Designing a minibinder against a Planctomycetota HAD family hydrolase

The starting design is a 64-residue minibinder that rests strands, loops and a helix against a surface made mostly of loops. Its target is a HAD family hydrolase from a Planctomycetota bacterium, possibly one domain of the protein.

Target: MAGGKPAFVALDWNGTVVPFFGLEPYLGALEIVADWRSQDLLVFVVSRAGQKTIERDVERTGLLNDGVFGCADKGPILQDLCARYGDGILLGDHPTDLRAACTAGIPFLQAGLEGQPRLSEADGYYREWGEVQLLVEALWGSTP

Starting design: SAYYRILRSGTLLVVNPASDELADLTPEELAEMFDSMKEVSEAEAEALIREHAEKHPGSVHVIN

Predicted complex (target, then binder):
Amino acid sequence: MAGGKPAFVALDWNGTVVPFFGLEPYLGALEIVADWRSQDLLVFVVSRAGQKTIERDVERTGLLNDGVFGCADKGPILQDLCARYGDGILLGDHPTDLRAACTAGIPFLQAGLEGQPRLSEADGYYREWGEVQLLVEALWGSTP
Amino acid sequence: SAYYRILRSGTLLVVNPASDELADLTPEELAEMFDSMKEVSEAEAEALIREHAEKHPGSVHVIN
Repeated sequence: MAGGKPAFVALDWNGTVVPFFGLEPYLGALEIVADWRSQDLLVFVVSRAGQKTIERDVERTGLLNDGVFGCADKGPILQDLCARYGDGILLGDHPTDLRAACTAGIPFLQAGLEGQPRLSEADGYYREWGEVQLLVEALWGSTP
Repeated sequence: SAYYRILRSGTLLVVNPASDELADLTPEELAEMFDSMKEVSEAEAEALIREHAEKHPGSVHVIN
């Protein structure tokens, strides 16, 4: 398939998988992530929370994943993931996520799950997890 | 001060920036986190919590 499937999806946490620490995941998030992993797509959580904080909250939700990173600056983490695994995609809700994806040279799909205004530079925007699969598939078809 | 917002679910989220749960974030990262929330006094936050919990039992999430 032209462009090829990305090697991974990196996920922000607050506003992307859960509204905020301690709350239940958004409808469809856990199931869609599990489905991606069943298709050999790696899934990483990349959060600006401290490592123990994010590990605890990910464990609480039961989100299936291939790694969890608590880091103040996501750009270097995303660059390292790309170097190790190949191209990826970042899902997040905040302008700092867009900046991190740009630093790593990967597409950014913006979560508007709480009505966040769309960032014009985002490569896609979704208001429900049920919309995300089509956006990811469109990126697969457009990736050189 | 405290920060709050009403989530799409209807849950009142209230966050104290001094919370131990946020202790490993810098003030700049906290400010970025809170740019979608409203700053209120602690007295206002307490009033919001009481009113919301009374009208919508179980729909308040507090990071304190």

The binder's L13, V15, M33 and I63 gather around target F20. Its first strand and adjoining loop hold target E114, while E29 and E32 on its helix form salt bridges with target R48. Every structure here, and every gain, loss or tie, is computed rather than measured.

1. Problem: What do L7R, E21R and M33R do together? Binder L7 packs against target P19 and E114, E21 grazes target T53, and M33 lies against target F20. Solution: Computed binding goes down sharply, and no reliable pose emerges. Charging two hydrophobic contacts probably costs packing, though the three edits cannot be judged separately.

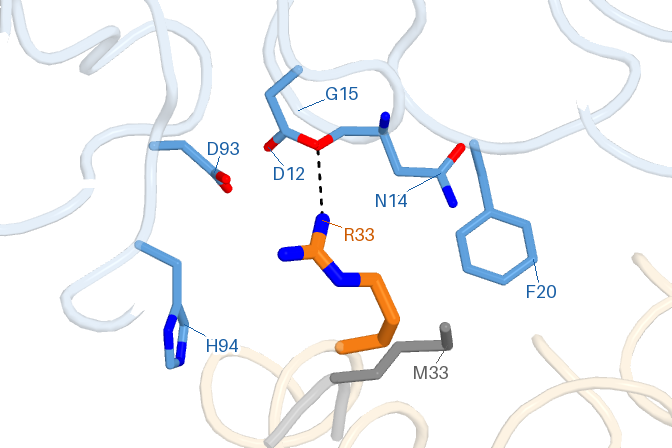
M33R near target F20 and H94, with the old side chain gray, the new one orange and target residues blue. Throughout, dashed lines are the polar contacts of just the one model drawn; some don't hold up in repeat predictions, and the text doesn't count them.

2. Problem: How do L7Y and L13E fare? The first leucine touches target P19 and E114, the second target F20. Solution: The pair comes out behind in the prediction, without a dependable pose. Glutamate is likely a poor partner for a phenyl ring, and tyrosine may be too bulky.

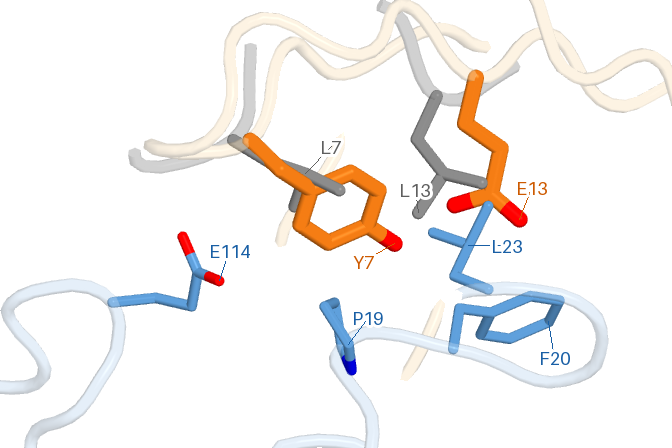
L7Y and L13E with target P19, F20, L23 and E114.

3. Problem: What follows from E21V, L25M and E32D? Binder E21 skims target T53, L25 rests on target A49, and E32 contacts target R48, H94 and T96. Solution: Predicted affinity increases, and this becomes the working design. V21 packs on target F21 and hydrogen-bonds through its backbone to T53, M25 keeps A49, and D32 holds R48 and H94 but leaves T96. Binder R5 loses a hydrogen bond to target E114, and E29 loses its salt bridge. The added hydrophobic contact may outweigh these losses, but no edit is isolated.

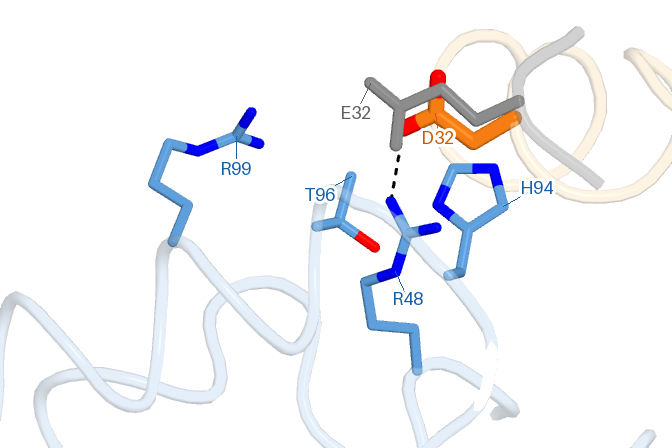
E32D beside target R48, H94 and T96.

4. Problem: What happens with L13Y and M33F? Both binder residues lie against target F20, and M33 also reaches target F21. Solution: The variant is predicted to bind far more weakly, and its placement is uncertain. Two rigid rings may overcrowd the space around F20.

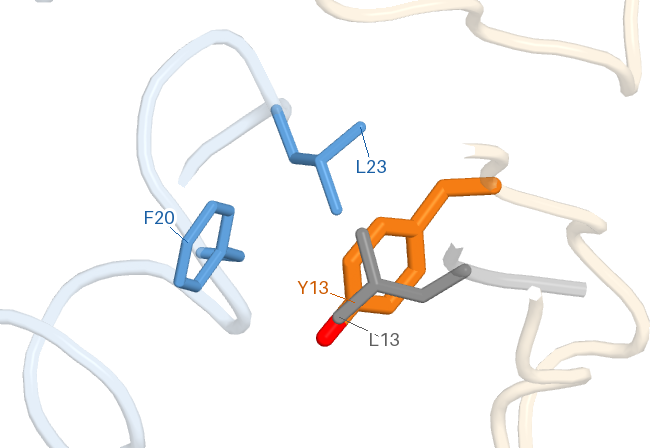
L13Y beside target F20 and L23.

5. Problem: What is the effect of L7N and R8Y? Binder L7 covers target P19 and E114, while R8 hydrogen-bonds to target L113 and E114. Solution: Predicted binding is greatly reduced, and the binder shifts. N7 finds no lasting partner, and Y8 lies against target H94, P95, Q116 and P117. Binder T11 picks up E114, but the earlier grip on that loop is gone, which plausibly explains the loss.

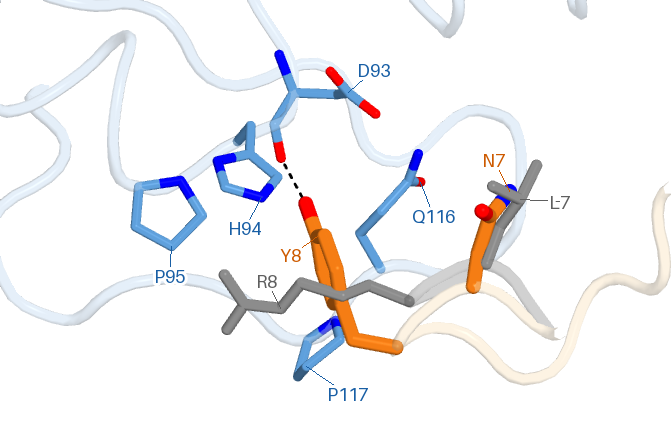
R8Y and L7N, with the old binder laid onto the new pose, near target H94, P95, Q116 and P117.

6. Problem: How does the design respond to M33I and H61R? Binder M33 touches target F20 and F21. H61, on the fourth strand, hydrogen-bonds to the backbone of target F21 and packs on G22 and L23. Solution: Computed binding goes up, and both edits join the working design. I33 keeps F20, R61 bonds to the G22 backbone and packs on L23, and binder L13 gains L23 too. Backbone bonds from binder V21 and D32 disappear. Arginine's reach may suit the exposed carbonyls of this loop, though isoleucine could contribute as well.

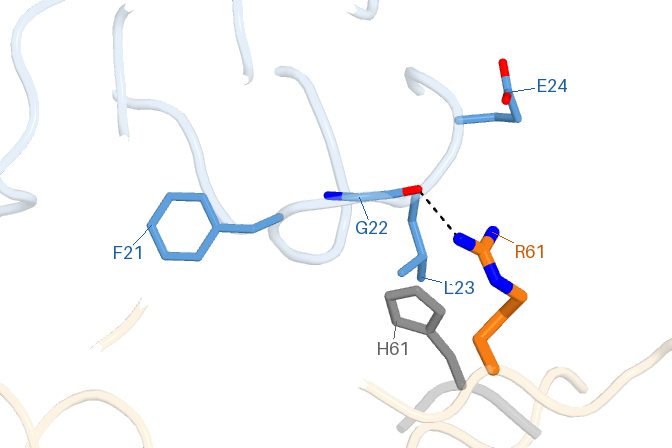
H61R beside target F21, G22 and L23.

7. Problem: Where do E28M and R61M lead? Binder E28 only brushes target R48, and R61 holds target G22 and L23. Solution: Predicted affinity decreases steeply. M28 remains marginal, M61 keeps L23 without the backbone bond, and binder L13 loses L23. Methionine cannot donate that hydrogen bond, a likely cost, and removing an acid near R48 may add to it.

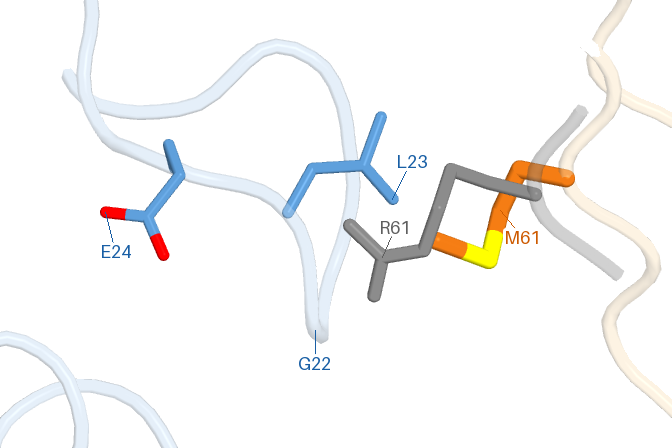
R61M with target G22, L23 and E24.

8. Problem: What does R5D do alone? Binder R5, on the first strand, now scarcely reaches target E114. Solution: It comes out behind in the prediction. D5 has no stable contact, so contacts explain little, though an acid near E114 could be mildly repelled.

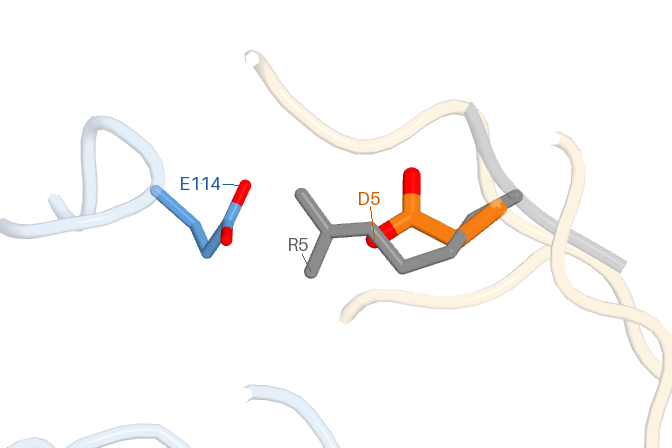
R5D near target E114.

9. Problem: And E29A? Binder E29 packs against target R48, with no salt bridge since trial 3. Solution: Predicted binding is greatly improved, and the working design takes the edit. A29 still touches R48, and binder M25 now does too. Trimming the glutamate probably allows closer packing and avoids burying an unpaired charge.

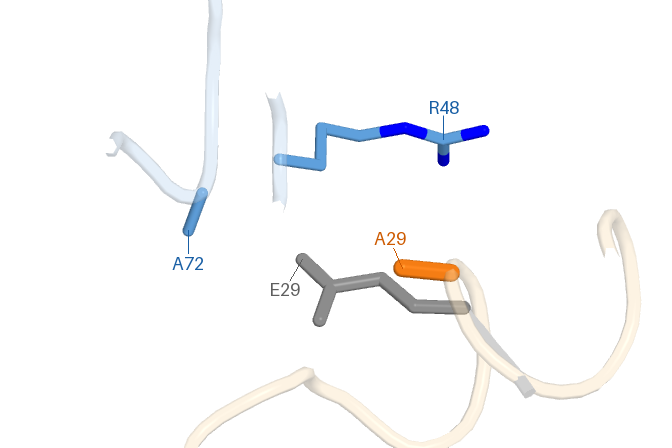
E29A with target R48 and A72.

10. Problem: How does V15A turn out? Binder V15, on the second strand, packs against target F20. Solution: Computed binding goes down. A15 still meets F20 but presumably covers less of the ring. Binder L22 gains target F21 and D35 gains target H94, while R8 loses a backbone partner, target R127.

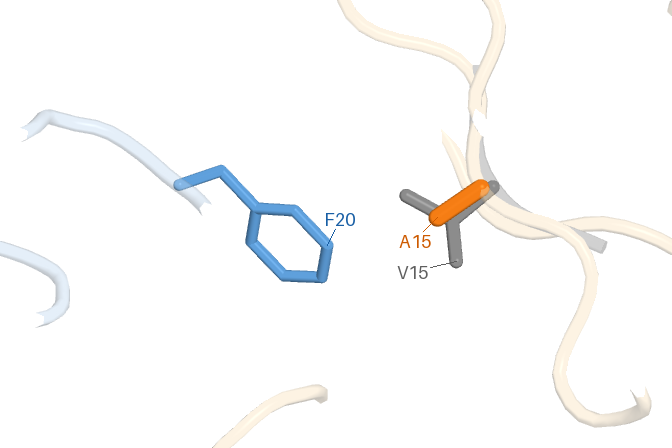
V15A beside target F20.

11. Problem: What comes of R5H, R8T and L22N? Binder R5 grazes target E114, and L22 grazes target F20 and F21. R8 hydrogen-bonds to target L113, E114 and R127. Solution: This variant is predicted to bind more weakly. H5 and N22 make only faint contact, and T8 bonds to E114 alone. The contacts do not reveal which edit is responsible.

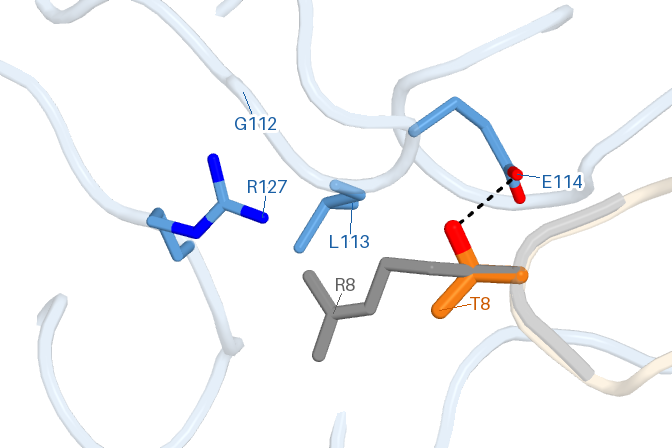
R8T with target L113, E114 and R127.

12. Problem: Does S19A matter? Binder S19 sits in a loop with no consistent target contact. Solution: Predicted binding is essentially unchanged, so the working design stays. Alanine is equally detached, which probably explains the tie, although binder V21 gains target T53.

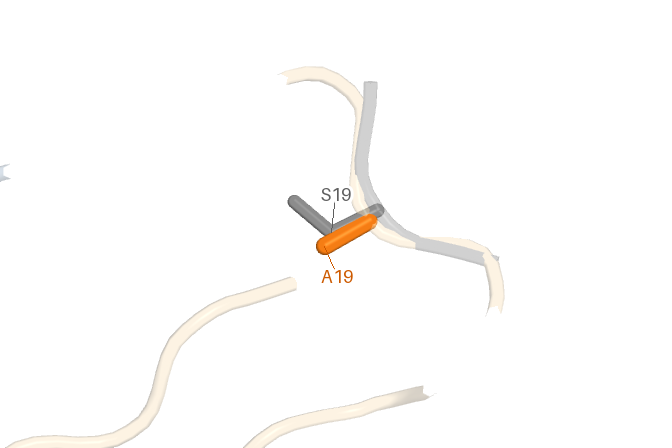
S19A, with no target residue close enough to draw.

13. Problem: What about R5D, R8L and A23Q? Binder R5 and A23 lightly touch target E114 and G50 respectively, while R8 holds target L113, E114 and R127. Solution: The prediction comes out about level, and nothing is carried forward. D5 is out of contact, and Q23 skims target G50 and T53. L8 keeps the packing and backbone bond to E114, suggesting that arginine's other bonds are dispensable. Since R5D alone fell behind, the other edits may compensate for it.

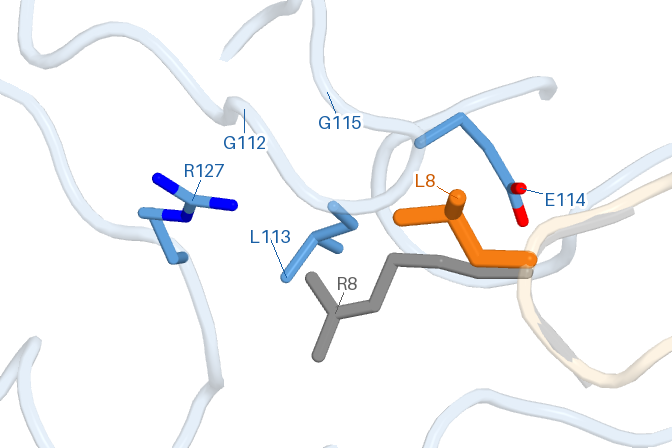
R8L with target L113, E114 and R127.

14. Problem: How do M25W, T26F and I33T play out? Binder M25 packs on target R48 and A49, T26 brushes target A72, and I33 touches target F20. Solution: Predicted affinity decreases greatly, and the binder moves. W25 adds target F20 and F21, and F26 spreads over target R48, A49 and G70 to A72. However, T33 loses F20, and binder R8 and L13 lose contacts too. The rings may gain their contacts by displacing the rest of the interface.

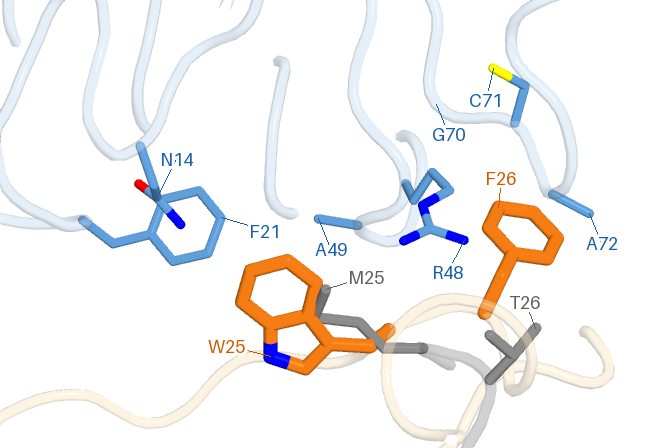
M25W and T26F near target F21, R48, A49 and A72.

15. Problem: What results from E28W, A29Y and D32Y? All three binder helix positions meet target R48: E28 faintly, A29 by packing, and D32 through a salt bridge, while also touching target H94. Solution: The variant comes out far behind in the prediction. W28 packs on R48, Y29 on target F21, R48 and A49, and Y32 only on H94. The salt bridge vanishes and binder M25 leaves R48, so lost charge pairing and crowding are both plausible causes.

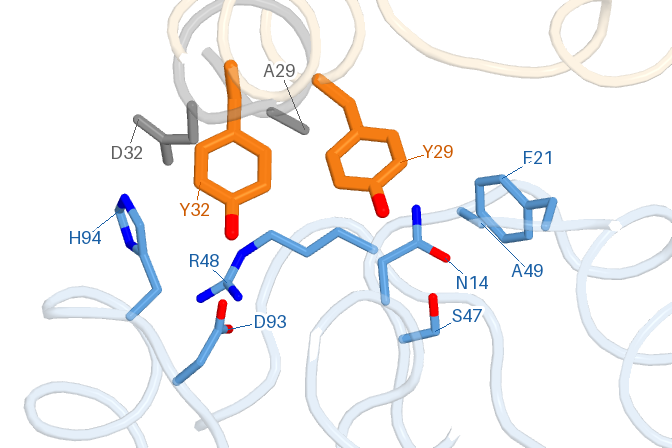
D32Y and A29Y with target F21, R48, A49 and H94.

16. Problem: What does R5A change? Binder R5 makes only glancing contact with target E114. Solution: Computed binding holds roughly steady, and the edit is not kept. A5 has no lasting contact, and binder R8 loses its bonds to target L113 and R127. Neither those bonds nor the arginine at position 5 appears essential.

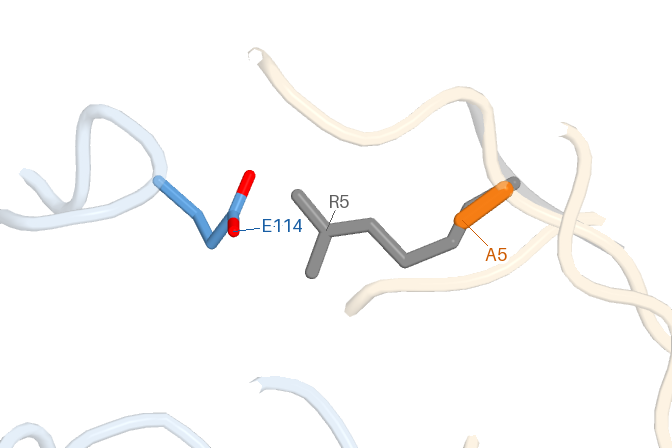
R5A near target E114.

The best design overall is the one from trial 9, carrying E21V, L25M, E29A, E32D, M33I and H61R. It is predicted to bind far more tightly than the start, with a confidently modelled interface.

Final design: SAYYRILRSGTLLVVNPASDVLADMTPEALADIFDSMKEVSEAEAEALIREHAEKHPGSVRVIN

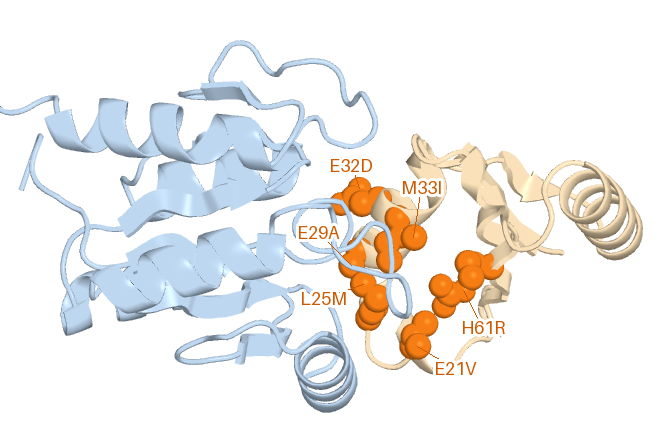
The final complex, with the target pale blue, the binder pale orange and side chains that differ from the start as orange spheres.

The predictions favor aliphatic side chains around target F20, supplied by binder L13, V15, I33, M37 and I63, with V21 on target F21. At target R48 they favor a small residue at binder position 29, the clearest single gain, flanked by M25 and an acid at 32. Binder R61 suits the backbone of the target's G22 loop. L7 packs on target P19 and E114, while position 8 bonds to E114 through its backbone and appears to accept leucine as well as arginine.

The predictions discourage shrinking V15 or adding an acid at position 5 on its own. On the evidence of combined edits, they also disfavor polar or charged replacements at 7, 13 and 33, and clusters of aromatic rings near target F20 or R48, even when those rings add contacts.